# Side-chain swaps in a nanobody against a Parabacteroides DUF4494 protein

The target is a DUF4494 domain-containing protein from Parabacteroides.

Target sequence: MNEITKSFELISIKNNHLKTRYEENVFATNDTHVITYENTAPIHPDLFNSMQRLTTHVAAITGMMIFDDNIRVGGFQRQNIGDAQLVTIYAYIILSAANRKKAEDTEPKTTGNMAVRLYIGRDEYPDIDLLLEDLSQCEREANLYISQGKSFAQEKSIKLDNEDMNLLNPAA

Starting nanobody, numbered sequentially along its chain: QVQLVESGGGLVRTGGSLRLSCAASGSSFGFFSMKWYRQAPGLQREWIATISRLGRVEYASSVEGRFTGSRENEETVYLYLNNLEPEDTAVYYCEVFVRKTDEYYWGQGTQVTVSS

Predicted starting complex, target first:
Amino acid sequence: MNEITKSFELISIKNNHLKTRYEENVFATNDTHVITYENTAPIHPDLFNSMQRLTTHVAAITGMMIFDDNIRVGGFQRQNIGDAQLVTIYAYIILSAANRKKAEDTEPKTTGNMAVRLYIGRDEYPDIDLLLEDLSQCEREANLYISQGKSFAQEKSIKLDNEDMNLLNPAA
Amino acid sequence: QVQLVESGGGLVRTGGSLRLSCAASGSSFGFFSMKWYRQAPGLQREWIATISRLGRVEYASSVEGRFTGSRENEETVYLYLNNLEPEDTAVYYCEVFVRKTDEYYWGQGTQVTVSS
Repeated sequence: MNEITKSFELISIKNNHLKTRYEENVFATNDTHVITYENTAPIHPDLFNSMQRLTTHVAAITGMMIFDDNIRVGGFQRQNIGDAQLVTIYAYIILSAANRKKAEDTEPKTTGNMAVRLYIGRDEYPDIDLLLEDLSQCEREANLYISQGKSFAQEKSIKLDNEDMNLLNPAA
Repeated sequence: QVQLVESGGGLVRTGGSLRLSCAASGSSFGFFSMKWYRQAPGLQREWIATISRLGRVEYASSVEGRFTGSRENEETVYLYLNNLEPEDTAVYYCEVFVRKTDEYYWGQGTQVTVSS
């Protein structure tokens, strides 16, 4: 199997589907492809959970541990700027009001997106190694979604009849 | 299927110390922040400490300087209770939030009793 390595620039799980932009080198052709990918199949829980591991870093970087359970991460970017890499984590907070009914809140208020930025190699962040590992896990799950169809819909289809109704496999 | 088990409570004299433990299990995605609460008889449940995945700890002002939280791994945290006072008598609970299900889970608690 050729070892195609995706270099992700953007990963977003907004609206429960993957939108991403990445570069890909194919060893056989020695080409670099820049791909913008979006698919409507629901993301797999593993991709969702890997993305939420980033909430820990958002809380630490912003000093917002008191809102830790209410922080959500919808995506991140990596951008090379000179000899450094800028990582931007896009997060929001689910808001609670003291006088809101708990069981009957079907549409909780949220903040708008916050952009939490860190320059890898320039900014000091004590837990940088875990952040890099958590980002890599997100990228592995995104790759599985793209390359192997790892989605919530795919998992359910396999359980029901072991037949892939999507017999079309676009030529790679 | 998520379960939390608190332990380490007991009877201790004023000025004494205890170590509480919380072990969580049943999540294939691991656990994020783990929190300590306590509830004294007739009072509302009081937040005590939050221990993040990174092992960083925030404390309620009522216990800061006396209580120390730590984290062994994604599934196990400790709360060291020092210089205990009778007002610290309570059932101590551990809580996790599971983001996959948006649900909170609690243990059955461990009793801490501080005698004069």

All structures and effects on binding described here are computed predictions, not laboratory measurements.

## L54I

The first trial swaps CDR2 residue L54, which lies against target T56, D127 and L130, for isoleucine. With L54I, the binder's predicted hold on the target is essentially unchanged. Isoleucine keeps those partners and adds target H57, suggesting that either branched shape fits. The starting nanobody remains the template, meaning the best design so far, on which each trial is built and judged.

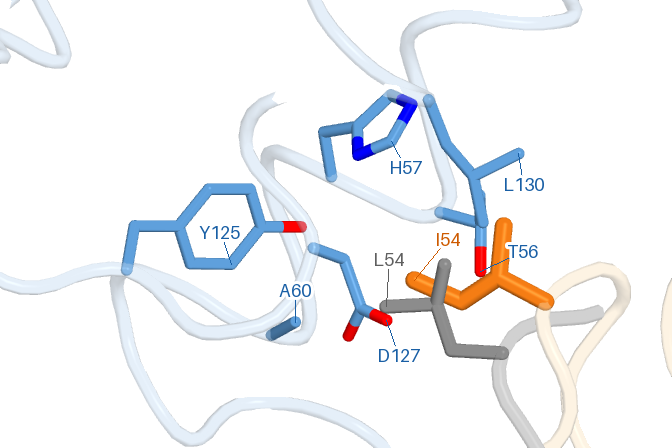
L54I beside target T56, H57, D127 and L130, with the old side chain gray, the new one orange and target residues blue. Dashes in these pictures mark polar contacts in a single prediction; the text counts only contacts that most of the models share.

## S52A

In CDR2, S52 rests against target M65 and is swapped for alanine. The mutant's predicted binding is greatly diminished. The complex cannot be modelled with confidence. Since only a hydroxyl is removed, that group may support the loop's shape or its fit against the target.

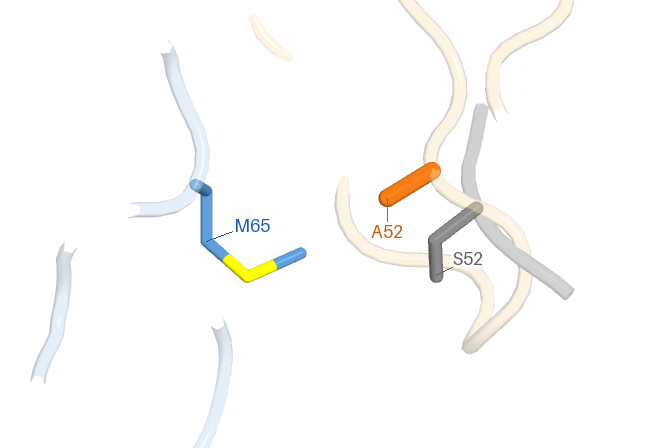
S52A beside target M65.

## S52M

Methionine now replaces the same serine next to target M65. With this swap present, the binder's hold is expected to loosen. The new residue still meets M65, but binder T50 loses that contact and binder R56 leaves target A60. The longer side chain probably disturbs its neighbours.

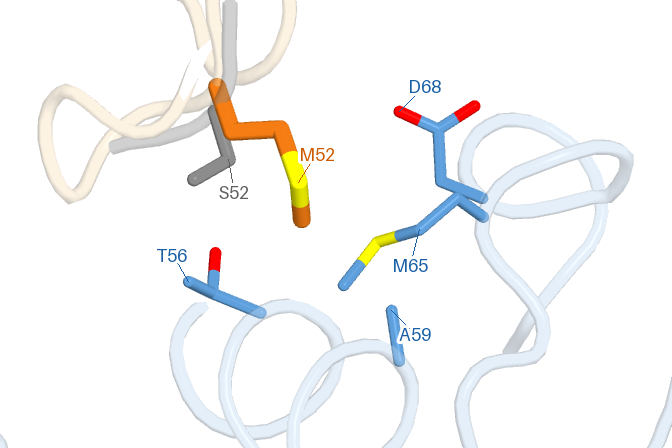
S52M with target T56, A59, M65 and D68.

## R56K

R56 in CDR2, which touches target A60 and forms a salt bridge with D127, becomes lysine. Predicted binding holds, and the template stays. Lysine only grazes target A60, M65 and D127, so the salt bridge appears dispensable.

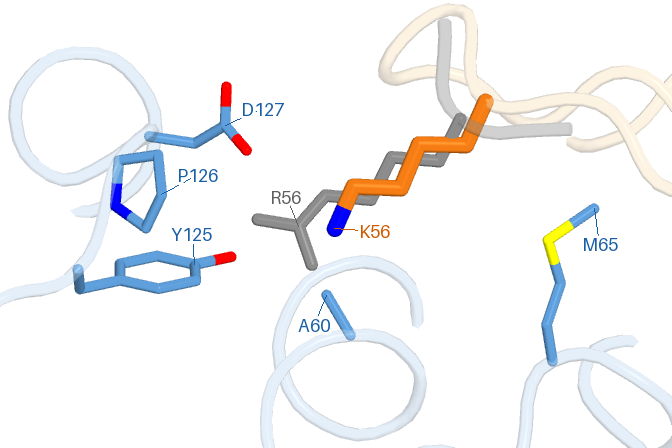
R56K with target A60, M65 and D127.

## S52K

Lysine takes the place of binder S52, which contacts target M65. The variant is predicted to associate far less readily than the template. No reliable bound arrangement emerges. A long, charged chain is plausibly a poor substitute for a small hydroxyl-bearing one beside a nonpolar methionine.

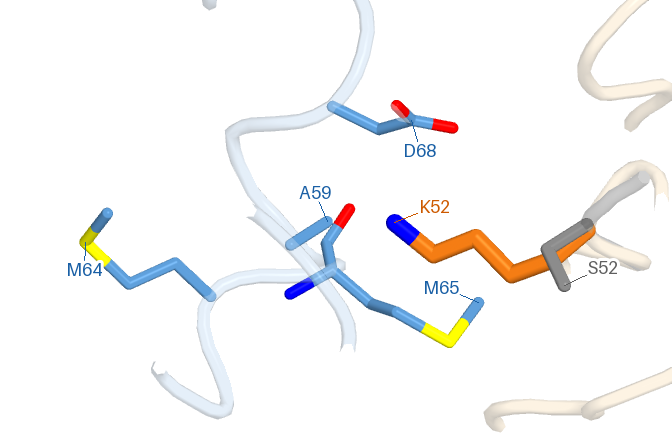
S52K laid onto the template's pose, near target A59, M64, M65 and D68.

## R56Y

This trial swaps binder R56, the partner of target A60 and D127, for tyrosine. With R56Y, the modelled hold is about the same, and arginine is retained. The ring settles on target M65, which binder T50, S52 and E58 cease to touch, while binder F29 gains target S50, R53 and Q137. These gains and losses may cancel.

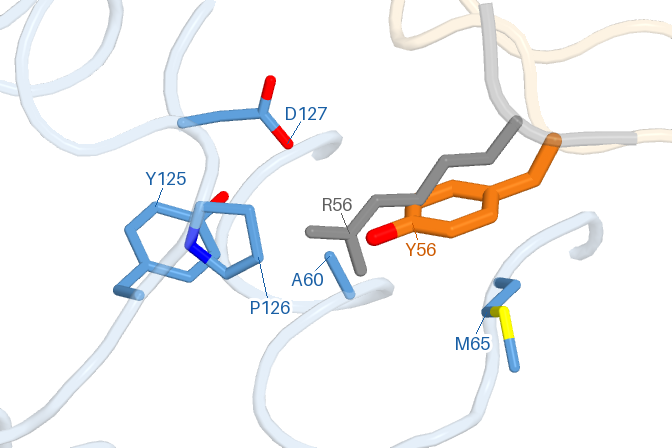
R56Y with target A60, M65 and D127.

## Y104L

In CDR3, Y104 hydrogen-bonds to target D69 and is swapped for leucine. Predicted binding is preserved, leaving the template as it was. Leucine makes no lasting target contact, which suggests that the hydrogen bond contributes little.

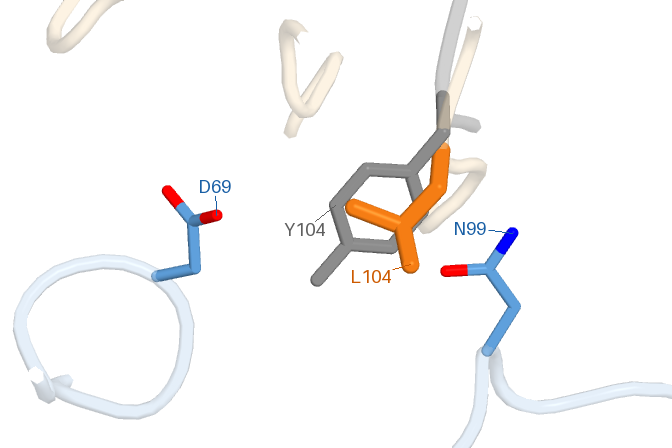
Y104L with target D69 and N99.

## T50E

T50, another CDR2 residue against target M65, becomes glutamate. With this swap present, the hold is expected to loosen sharply. The binder cannot be placed confidently, so the cause is uncertain. A carboxylate may be costly to bury beside target M65, particularly near the acidic D68.

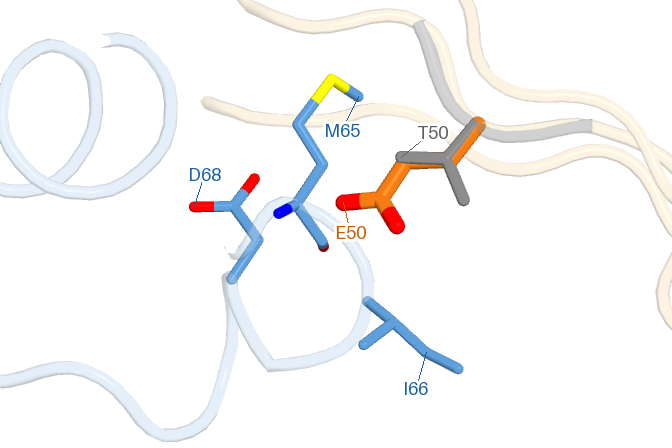
T50E laid onto the template's pose, near target M65, I66 and D68.

## R99K

Lysine replaces R99 in CDR3. The arginine lies against target Q52 and T55, hydrogen-bonds to T55 and the backbone of D68, D69 and I71, and sits near the like-charged R72. Predicted binding improves, and R99K enters the template.

Lysine keeps these hydrogen bonds except the one to target D69, and rests against D69 and R72. Because the like charges remain close, the gain may come from removing the bulky guanidinium group.

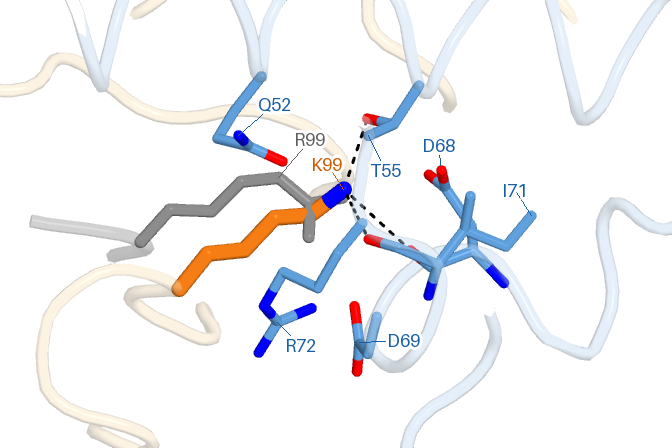
R99K among target Q52, T55, D68, D69, I71 and R72.

## K100L

The next CDR3 residue, K100, leans on target F48 and is swapped for leucine. The variant is predicted to associate more readily than the template, so K100L is carried forward with R99K. Leucine covers both target P45 and F48, a nonpolar patch that probably prefers a hydrocarbon to a charged group. Binder F29 also gains packing against target R53, Q137 and E141.

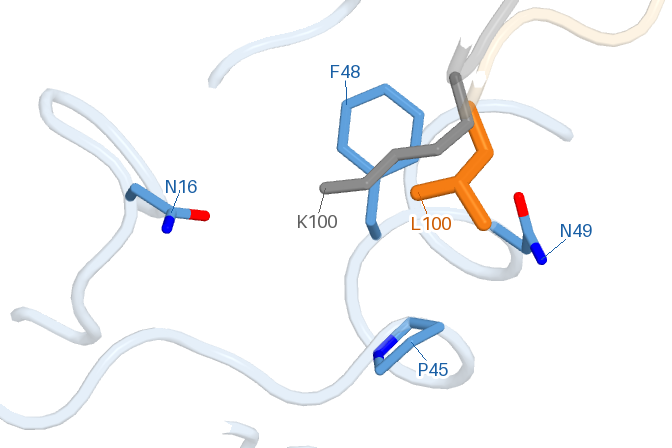
K100L with target P45, F48 and N49.

## L100I

Binder L100, resting on target P45 and F48, becomes isoleucine. With L100I, the computed hold is much the same, and leucine stays. Isoleucine reaches both residues, so nonpolar character seems to matter more than branching. Binder F29 loses its packing against target R53 and E141 at no evident cost.

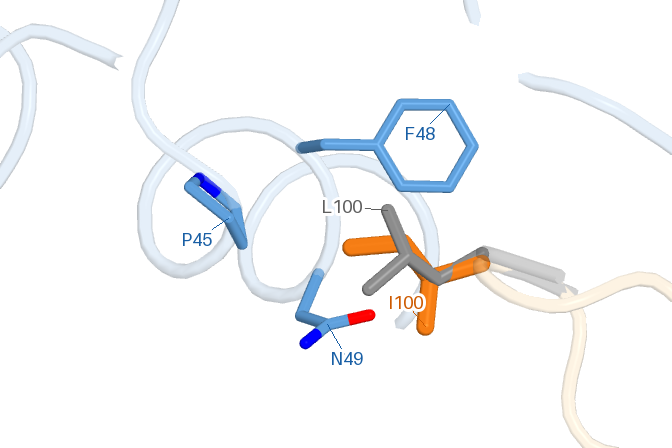
L100I with target P45, F48 and N49.

## K99I

Isoleucine replaces binder K99, which in this template touches target Q52, D69 and R72 and hydrogen-bonds to T55 and the backbone of D68 and I71. The mutant's predicted binding is preserved, and the template keeps lysine. Isoleucine lies against target F48, Q52 and R72, while binder K35 gains a salt bridge to target D68. Together with less repulsion from R72, this may offset the lost hydrogen bonds.

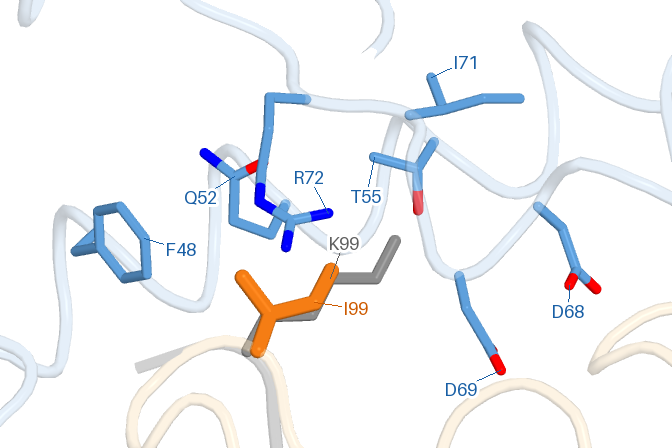
K99I among target F48, Q52, T55, D68 and R72.

## F32Y

In CDR1, F32 sits against target Q52 and R53 and is swapped for tyrosine. With this swap present, binding is expected to hold, so the template stands. Tyrosine meets the same residues, and its hydroxyl apparently finds no useful partner.

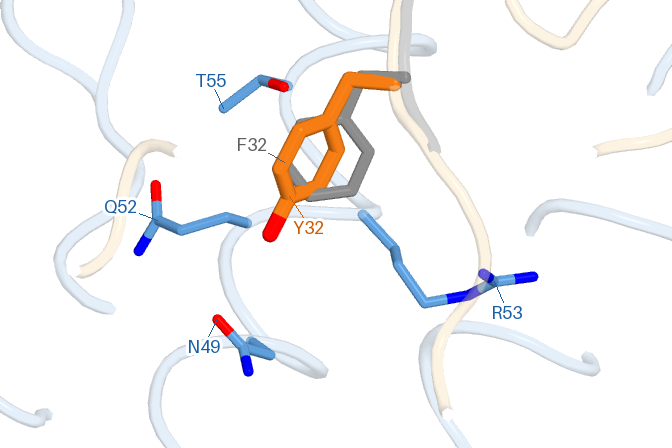
F32Y with target N49, Q52, R53 and T55.

## K99S

This trial puts serine in place of binder K99, the hydrogen-bond donor to target T55, D68 and I71. Predicted binding holds, and lysine again stays. Serine only brushes target F48, Q52 and R72, but binder K35 gains a salt bridge to target D68 and binder F97 reaches target R72. Neighbours may thus compensate, making a long, charged side chain unnecessary here.

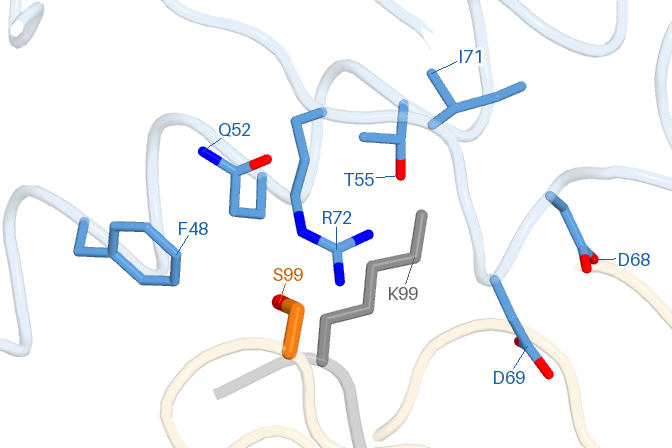
K99S among target F48, Q52, T55, D68 and R72.

## F32L

Leucine replaces binder F32, whose ring contacts target Q52 and R53. The variant is predicted to associate more readily, and F32L joins R99K/K100L in the template. Leucine has the same partners, and binder F29 loses its packing against target R53, so the contacts do not explain the gain. A smaller aliphatic group may fit this helix surface better than a ring.

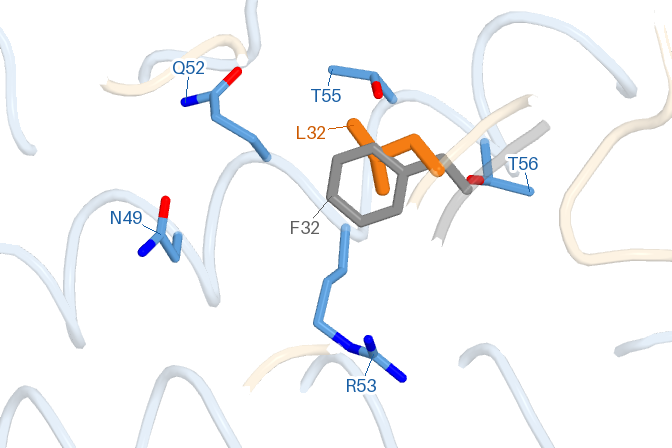
F32L with target N49, Q52, R53, T55 and T56.

## F97H

F97 in CDR3, which lies against target D69, becomes histidine. With F97H, the predicted hold is about the same, and the swap is not kept. Histidine still touches D69, while binder K99 trades its hydrogen bond to target T55 for one to the D69 backbone. Either ring seems acceptable here.

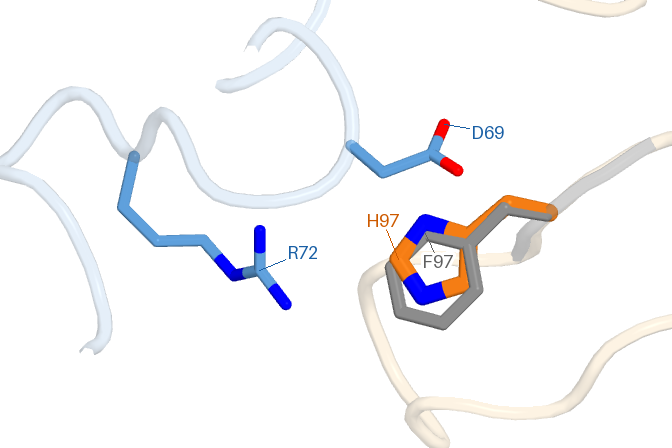
F97H with target D69 and R72.

## R53L

Binder R53 in CDR2 is swapped for leucine. The arginine contacts target T56, forms a salt bridge with target D134, and lies against the like-charged target R53, hydrogen-bonding to its backbone. Predicted binding is preserved, and the template is unchanged. Leucine keeps only the T56 contact, binder L54 picks up target L130, and binder F29 loses its backbone hydrogen bond to target R53. Relief of charge repulsion may balance the lost polar bonds.

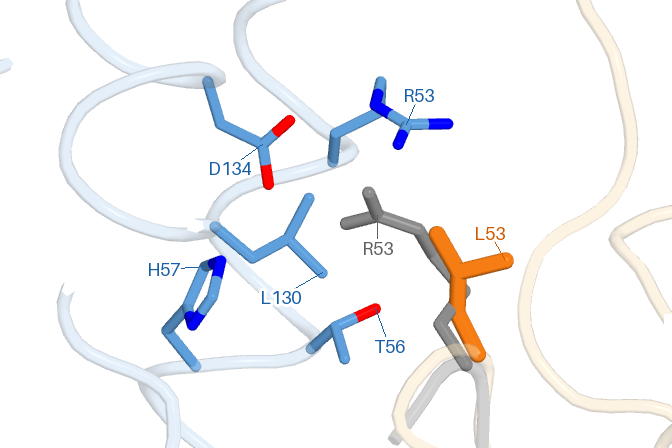
Binder swap R53L with target R53, T56, L130 and D134.

## R99K/K100L/F32L and what the target favors

The best design overall carries R99K/K100L/F32L. It is predicted to bind far better than the starting nanobody, and its interface is modelled with confidence.

Final sequence: QVQLVESGGGLVRTGGSLRLSCAASGSSFGFLSMKWYRQAPGLQREWIATISRLGRVEYASSVEGRFTGSRENEETVYLYLNNLEPEDTAVYYCEVFVKLTDEYYWGQGTQVTVSS

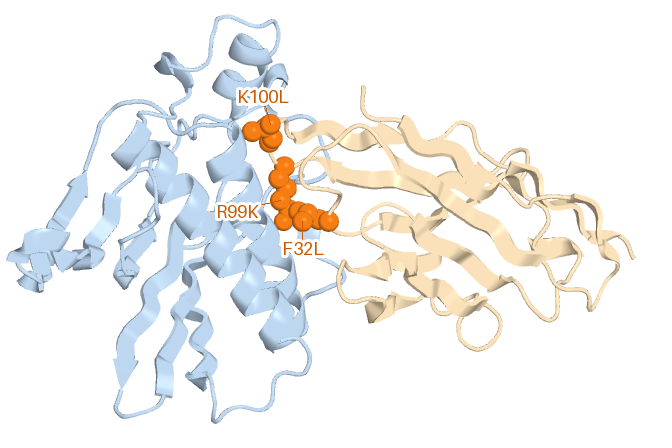
The whole final complex, with the target pale blue, the binder pale orange and the R99K/K100L/F32L side chains as orange spheres.

The predictions favor keeping the small, hydroxyl-bearing binder residues T50 and S52 against target M65, the most sensitive site tested. They disfavor glutamate at 50 and alanine, methionine or lysine at 52. Along the target helix spanning P45 to R53, they favor aliphatic binder side chains: leucine or isoleucine at 100 over target P45 and F48, and leucine rather than an aromatic ring at 32 against target Q52 and R53. At binder position 99, near target R72, lysine is preferred to arginine, and isoleucine or serine does about as well as lysine with L100 present.

Binder positions 53, 54, 56, 97 and 104 tolerate the individual swaps tried, even those that remove a salt bridge or hydrogen bond. The final model also retains binder F29 against target D46 and N49, a hydrogen bond from binder S33 to target D68, and salt bridges from binder K35, E74 and D102 to target D69, R53 and R72, respectively, although no trial swaps these residues. Overall, the predictions favor well-fitted side chains in CDR1 and CDR3, with T50 and S52 left intact.